Client: The target is a DUF4286 domain-containing protein from Flavobacteriales: MIYYNVTINIDQTVEQTWLSWMQNKHIAEVLATGLFQQARMVKIKTDQADGSTSYAVQYTADSMDDLDQYYREHAPRLREEGLQLFGDKMLAFRTELEHISDHYPQK

The starting nanobody, numbered sequentially along its chain, is: EVQLVESGGGLVQAGESLRLSCAASGSTGGILAAGWYRQPPGKQREGVAAIDNQGVTDYAESVKGRFAISKANAKNTVYLQMNSLRPEDTAVYYCKVGIGIDFYWGQGTQVTVSS

Predicted complex (target, then binder):
Amino acid sequence: MIYYNVTINIDQTVEQTWLSWMQNKHIAEVLATGLFQQARMVKIKTDQADGSTSYAVQYTADSMDDLDQYYREHAPRLREEGLQLFGDKMLAFRTELEHISDHYPQK
Amino acid sequence: EVQLVESGGGLVQAGESLRLSCAASGSTGGILAAGWYRQPPGKQREGVAAIDNQGVTDYAESVKGRFAISKANAKNTVYLQMNSLRPEDTAVYYCKVGIGIDFYWGQGTQVTVSS
Repeated sequence: MIYYNVTINIDQTVEQTWLSWMQNKHIAEVLATGLFQQARMVKIKTDQADGSTSYAVQYTADSMDDLDQYYREHAPRLREEGLQLFGDKMLAFRTELEHISDHYPQK
Repeated sequence: EVQLVESGGGLVQAGESLRLSCAASGSTGGILAAGWYRQPPGKQREGVAAIDNQGVTDYAESVKGRFAISKANAKNTVYLQMNSLRPEDTAVYYCKVGIGIDFYWGQGTQVTVSS
């Protein structure tokens, strides 16, 4: 199981519009490719000197093969949507995480 | 502490080229994302070019085919090659970089293109 983690820094002047677009449109479009099982969006709770805010969206893929297919067939189109709307106010990077284990309190 | 040093700006004639550099120091990690932004006289700051940690680039439509962003990971430095410069490219140019979970701005460098 692979997590495709996209970290996004977004300028405060467009943050609310971008959040609405992410939650109501873009994440659903990424999931509609059928290559991810779910997505988790989180706010990164650090202070940025310029007033910007960072978020992460973690998409769960079954394998690197599915993620590689996403890169070939969908990523250019879907990345372009965000860049056309927010590219001058947004900067992002992407990390690929391999699931190792989950741990829970003992009962 | 992370410091960004921008260089390579100046005064040039229309049609000439410049290369901007943005070097990061004082970090324990490398540049994961970088962008170049510009603020033309009397206008809002606008995005020019971006590069991510996978090497994927993006450009403002007004600079496509003329500008190229690149990253030298070993030097922790981002470049903007600006070719076929036009008077409308005149602006203060800023780099922005992501290192770890934090993002940093450079101080800006002036680019002036005369006709």

Consultant: Every structure and binding outcome here is computed rather than measured.

Client: Take Asp52Tyr in CDR2, where the aspartate forms salt bridges with target Arg79 and Arg94. What is expected relative to the baseline, our starting design?

Consultant: Binding is likely impaired. Tyrosine packs on target Leu91, but the salt bridges go, as do binder Gln54's contacts. A few gains in CDR3 apparently cannot make up for removing a negative charge beside two arginines.

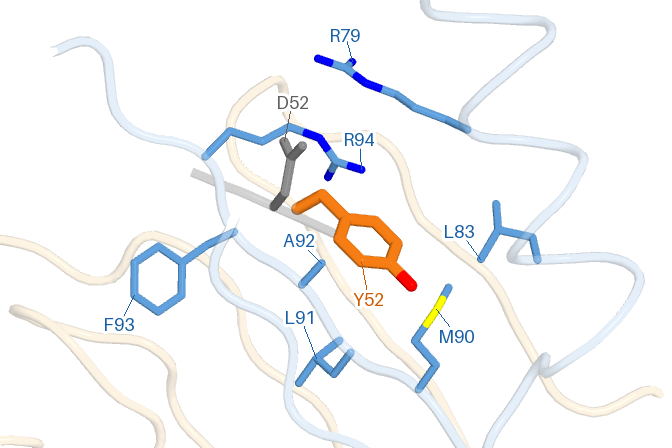
Asp52Tyr near target Arg79, Leu91 and Arg94, with the old side chain gray, the new one orange and target residues blue. Each close-up shows one of several predicted models, with close polar atoms joined by dashes; some don't hold up in repeat predictions, and the text doesn't count them.

Client: Gly100 in CDR3 grazes target Phe93. True or false: with Gly100Val, the nanobody binds less well than the baseline.

Consultant: True, it is predicted to bind far less well, and no reliable pose emerges. The loop may need glycine's small size or backbone freedom.

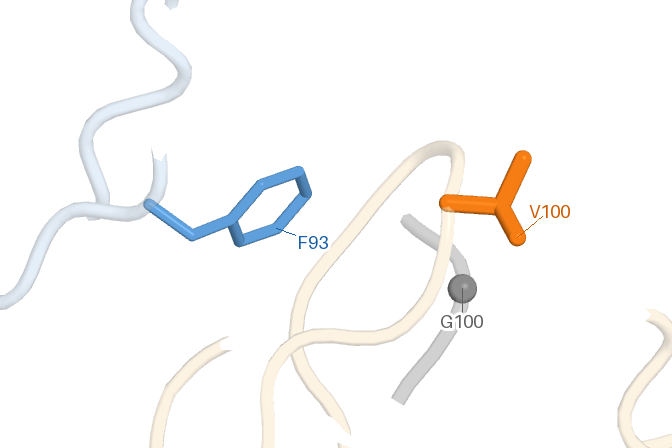
Gly100Val beside target Phe93.

Client: Asp102 in CDR3 lightly touches Thr46 and Gln48 in a target loop. Does Asp102Ile improve binding, or is it a liability?

Consultant: It improves predicted binding and becomes the baseline. Isoleucine only brushes target Thr46, Asp47 and Gln48, but binder Ile101 gains a backbone hydrogen bond to Gln48. Removing a charge near that acidic loop may let CDR3 settle closer.

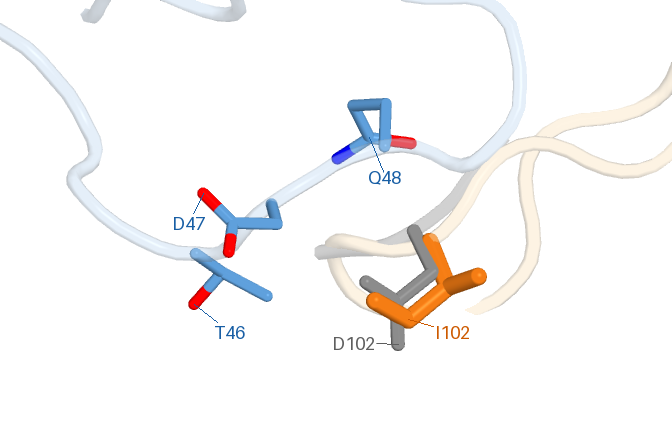
Asp102Ile with target Thr46, Asp47 and Gln48.

Client: Asn53 in CDR2 packs on target Phe93 and Arg94 and hydrogen-bonds to the latter's backbone, while Gly100 skims Phe93. Is it correct that Asn53Ser with Gly100Ser outperforms the baseline?

Consultant: No, it is predicted to underperform badly, with no dependable pose. Serine could be too short for that hydrogen bond, or could disturb CDR3; the two effects cannot be separated.

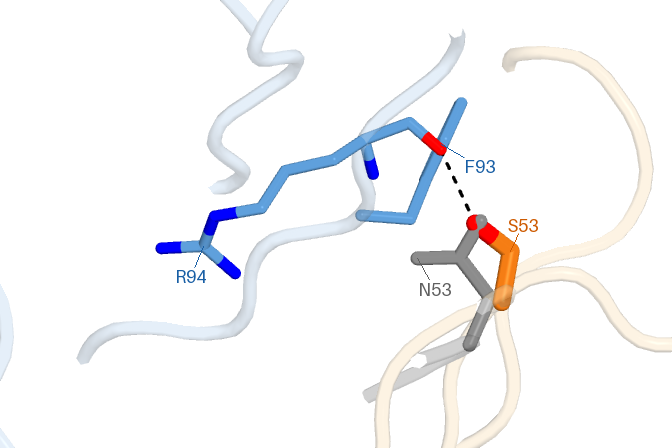
Asn53Ser, one of the two replacements, with target Phe93 and Arg94.

Client: Ala50 in CDR2 just reaches target Leu91. What is the expected outcome of Ala50Phe?

Consultant: Likely weaker binding than the baseline. The ring packs on Gly87 in a target loop, and no other contact is lost. The contacts leave this unexplained, though crowding is possible.

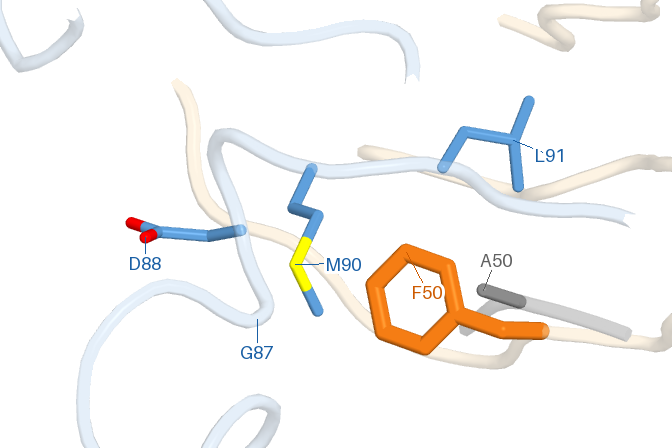
Ala50Phe near target Gly87 and Leu91.

Client: In CDR2, Gln54 hydrogen-bonds to target Tyr71 and Arg79 and packs on Arg94, while Val56 rests on Arg79. True or false: Gln54Phe with Val56Asp weakens binding.

Consultant: False; it is predicted to bind better, and both replacements enter the baseline. Phe54 packs on target Tyr71, Arg94 and Glu96. Asp56 keeps the packing on Arg79 and forms salt bridges with both arginines, although binder Asn53 stops packing on Arg94. A ring and a carboxylate both plausibly suit this aromatic, arginine-rich patch, but neither can be credited alone.

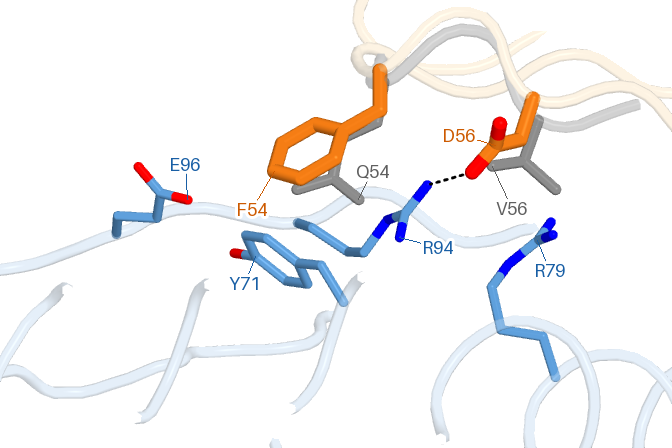
Gln54Phe and Val56Asp among target Tyr71, Arg79, Arg94 and Glu96.

Client: Phe103 in CDR3 packs on target Asn9, Leu91 and Phe93, and its backbone hydrogen-bonds to Gln48. Is Phe103Ile an improvement or a liability?

Consultant: A large predicted liability. Isoleucine touches Asn9 and Gln48 and keeps the backbone bond, but misses Leu91 and Phe93. Binder Lys96 also loses its salt bridge with target Asp50. Covering these strands seems to take a broad ring, beyond mere hydrophobicity.

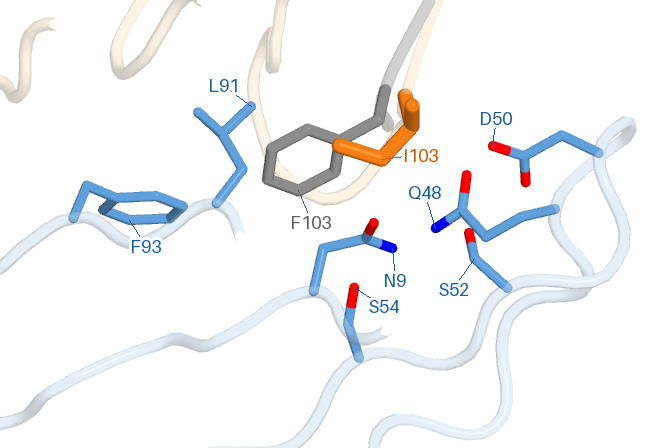
Phe103Ile with target Asn9, Gln48, Leu91 and Phe93.

Client: Ala33 in CDR1 sits against target Phe93. Would it be correct to say Ala33Arg beats the baseline?

Consultant: No, it falls far short in the predictions. Arginine packs along target Leu91, Ala92 and Phe93 and hydrogen-bonds to the Ala92 backbone. However, binder Asn53 leaves Phe93 and binder Asp52 loses target Arg79. A long, charged side chain probably fits this hydrophobic spot poorly, despite its added contacts.

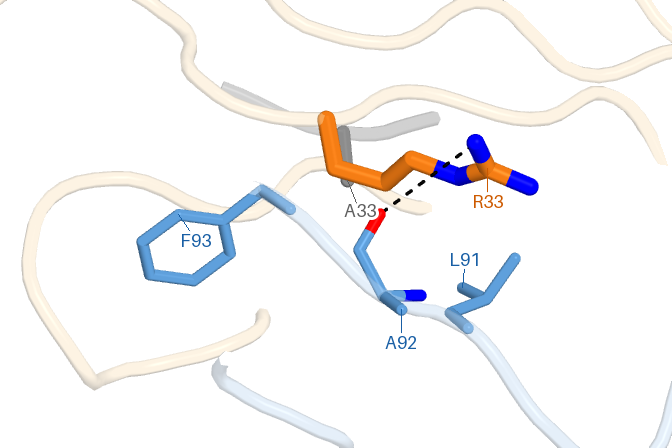
Ala33Arg along target Leu91, Ala92 and Phe93.

Client: In the current baseline, Ile102 packs on target Thr46. What should I expect from Ile102Leu?

Consultant: Probably impaired binding. Leucine still packs on Thr46, but binder Ile101 loses both its own Thr46 contact and its backbone bond to target Gln48. Isoleucine, which branches closer to the backbone, may hold the loop in a more suitable shape.

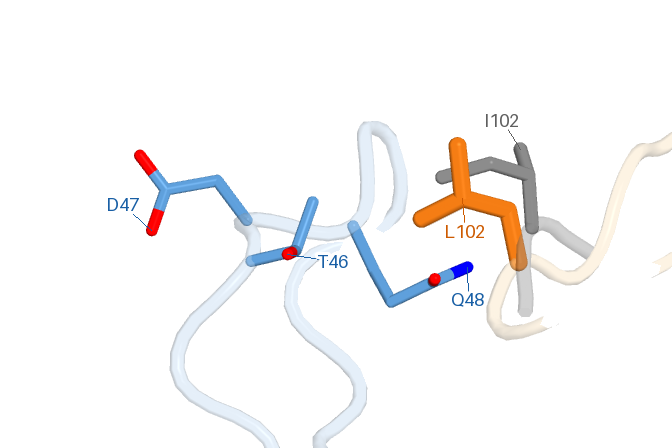
Ile102Leu with target Thr46, Asp47 and Gln48.

Client: Ala34 in CDR1 has only a glancing contact with target Leu91. True or false: Ala34Val binds less well than the baseline.

Consultant: True, as modelled. Valine gets no better hold on Leu91, while binder Asp52 loses target Arg79 and binder Asn53 slips off target Phe93. The added bulk may nudge CDR2 out of place.

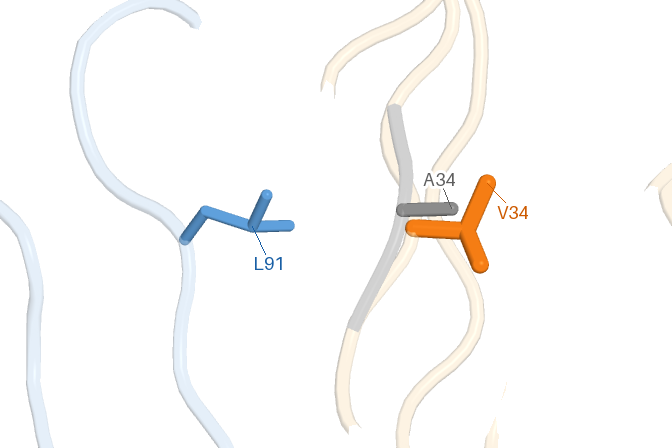
Ala34Val near target Leu91.

Client: Leu32 in CDR1 packs on target Phe93. Ile101 in CDR3 packs on target Ile44 and Thr46, with its backbone bonded to Gln48. Does Leu32Ile with Ile101Trp help or hurt?

Consultant: It is predicted to hurt greatly. Ile32 still meets Phe93, and Trp101 keeps the backbone bond and Ile44 while trading Thr46 for target Thr7 and Phe93. These contacts do not explain so large a drop, and either replacement could be responsible.

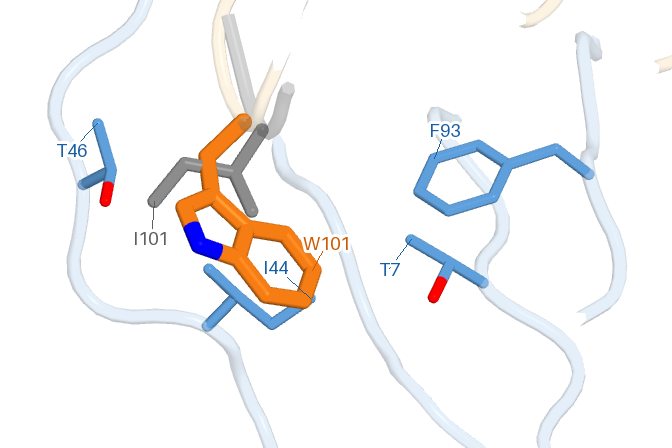
Ile101Trp, one of the two replacements, among target Thr7, Ile44, Thr46 and Phe93.

Client: Asp56 packs on target Arg79 and forms salt bridges with it and Arg94. Is it correct that Asp56Ile outperforms the baseline?

Consultant: No, predicted performance is on par, so Asp56 stays. Isoleucine keeps the packing, but both salt bridges vanish, along with binder Asp52's bridge to Arg79. Charge at 56 therefore looks dispensable. That hints that Phe54 mattered more in the earlier pair, though it never appears with the original valine.

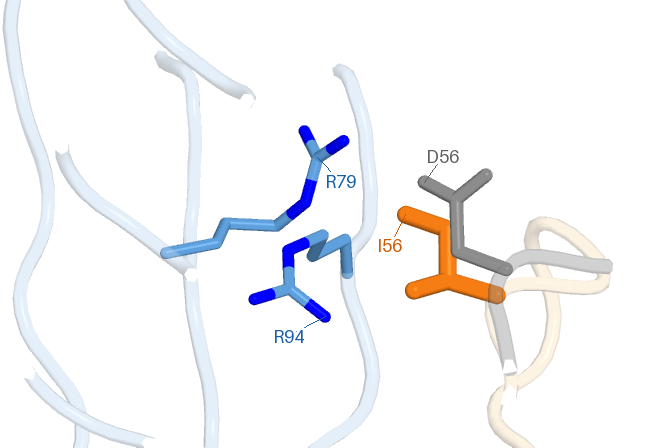
Asp56Ile with target Arg79 and Arg94.

Client: Back to Phe103, with its ring on target Asn9, Leu91 and Phe93 and its backbone bond to Gln48. What is the outlook for Phe103Tyr?

Consultant: Binding is likely improved, and this becomes the baseline. Tyrosine retains Asn9, Leu91 and the backbone bond, and packs on Gln48 in place of Phe93. Binder Ala33 also leaves Phe93, and binder Asp52 loses target Arg79. A ring with a polar tip may suit these partly polar surroundings, but the contacts alone do not account for the gain.

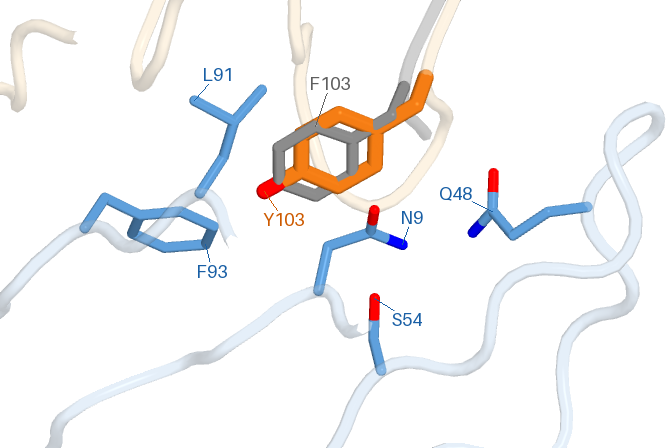
Phe103Tyr with target Asn9, Gln48, Leu91 and Phe93.

Client: Asn53 packs on target Phe93 and hydrogen-bonds to the Arg94 backbone. True or false: Asn53Glu reduces binding.

Consultant: True, and sharply, in the predictions; the nanobody finds no convincing placement. Glutamate is longer and charged, and lacks the amide that can donate a hydrogen bond, so it probably matches the target's strand poorly.

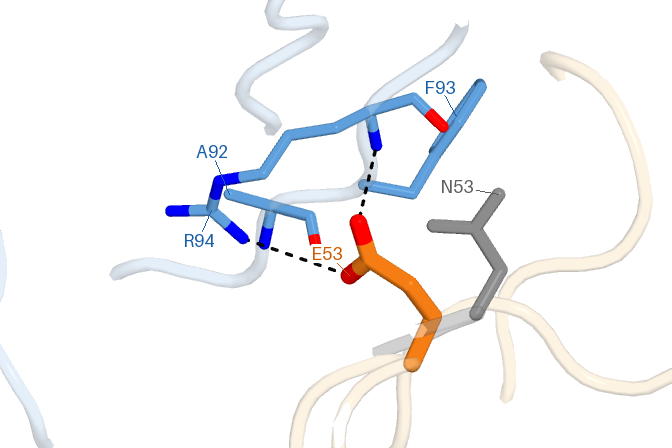
Asn53Glu near target Ala92, Phe93 and Arg94.

Client: Gly35 in CDR1 makes faint contact with target Leu91. Is Gly35Asp a benefit or a liability?

Consultant: A severe liability for predicted binding. Aspartate packs on Leu91, which presumably puts a charge against a hydrophobic surface with nothing to replace the water it loses.

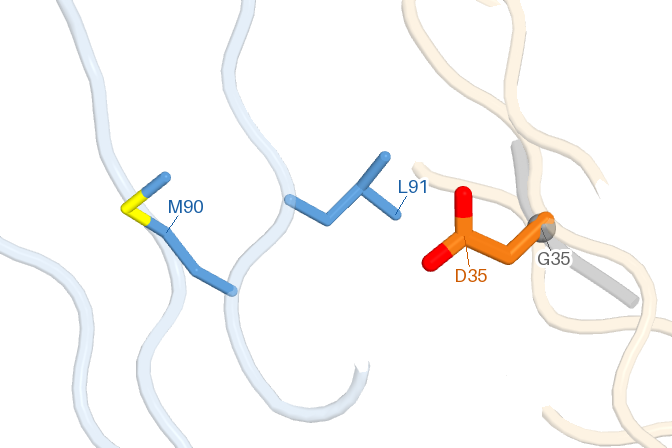
Gly35Asp with target Met90 and Leu91.

Client: Consider Asn53 again, resting on target Phe93 and bonded to the Arg94 backbone. Is it correct that Asn53Trp does better than the baseline?

Consultant: No, it is expected to do much worse, and its pose is unresolved. Together with the glutamate and the less conclusive serine variant, this suggests that the site needs asparagine's particular size and hydrogen-bonding geometry.

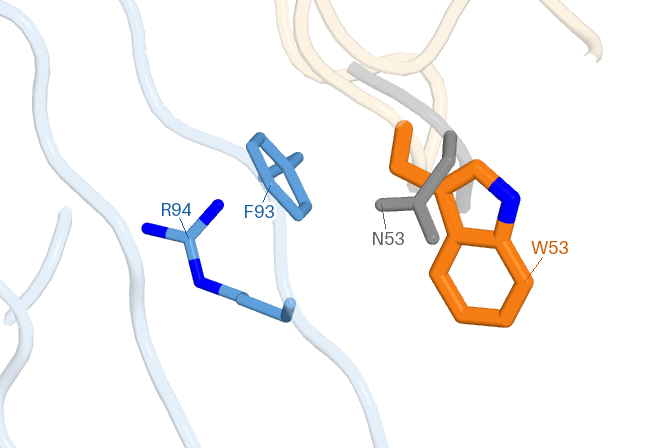
Asn53Trp beside target Phe93 and Arg94.

Client: Thr57 in CDR2 only brushes target Arg79. How is Thr57Asp expected to compare?

Consultant: It is likely comparable, and the baseline keeps threonine. Aspartate makes no lasting target contact. It probably points away from the arginine, leaving its charge little to do.

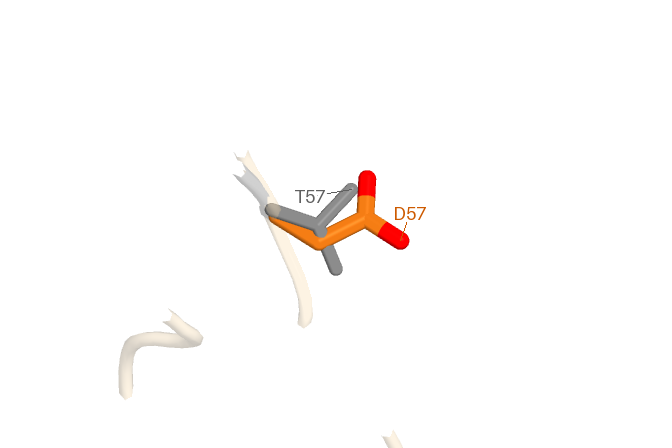
Thr57Asp, with no target residue close enough to be drawn.

Client: Tyr103 packs on target Asn9, Gln48 and Leu91, with a backbone bond to Gln48. True or false: Tyr103Ser binds less well than the baseline.

Consultant: True, far less well by prediction, and no trustworthy pose remains. Serine offers a hydroxyl without the ring. As with isoleucine here, losing the aromatic surface seems to be the problem.

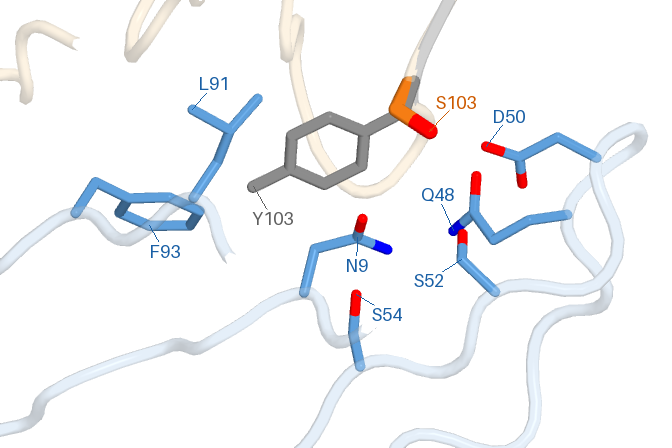
Tyr103Ser laid onto the earlier design's pose, near target Asn9, Gln48 and Leu91.

Client: Asp52 now has a salt bridge with target Arg94 alone. Does Asp52Arg improve binding, or is it a liability?

Consultant: It is a major predicted liability, with no credible pose. A positive charge would face the target's arginines and probably be repelled. Since tyrosine also falls short, the position appears to want a compact acidic residue.

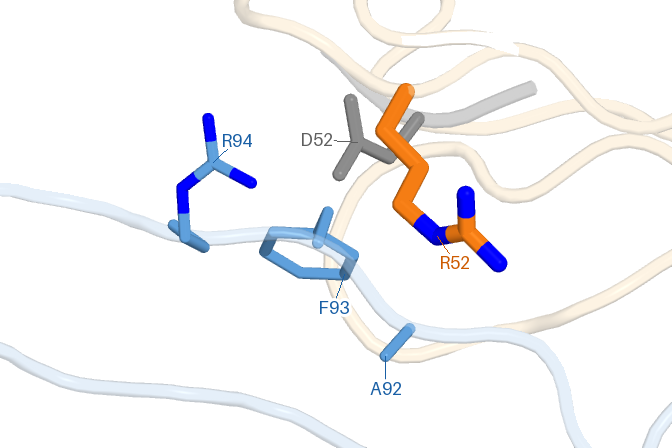
Asp52Arg near target Ala92, Phe93 and Arg94.

Client: Which design is best overall?

Consultant: The one carrying Gln54Phe, Val56Asp, Asp102Ile and Phe103Tyr. It is predicted to bind far better than the start, with a confidently modelled interface.

Its sequence is: EVQLVESGGGLVQAGESLRLSCAASGSTGGILAAGWYRQPPGKQREGVAAIDNFGDTDYAESVKGRFAISKANAKNTVYLQMNSLRPEDTAVYYCKVGIGIIYYWGQGTQVTVSS

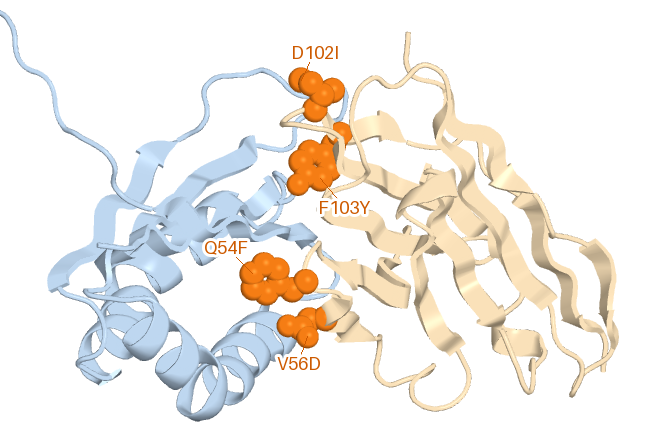
The whole final complex, with the target pale blue, the binder pale orange and side chains that differ from the start as orange spheres.

Client: So what does this target want from a binder?

Consultant: In CDR2, the predictions favor Asp52 paired with target Arg94, and Asn53 packed on target Phe93 and bonded to the Arg94 backbone. They also favor Phe54 against target Tyr71 and Arg94, although that evidence comes from a paired replacement. Position 56 accepts aspartate or isoleucine, and 57 seems peripheral.

In CDR3, they favor an aromatic ring at 103, preferably tyrosine, over target Asn9 and Leu91. Isoleucine is preferred at 102, probably because it supports binder Ile101's backbone bond to target Gln48. Binder Leu32 on target Phe93, and binder Lys96 and Trp105 against target Asp50, also contribute contacts, but none is varied alone.

The predictions argue against enlarging binder Ala33, Ala34, Gly35, Ala50 or Gly100, against putting charge on target Leu91 and Phe93, and against a positive residue at binder position 52. Where these small residues face the target's hydrophobic strand, keeping them small is favored over adding contacts.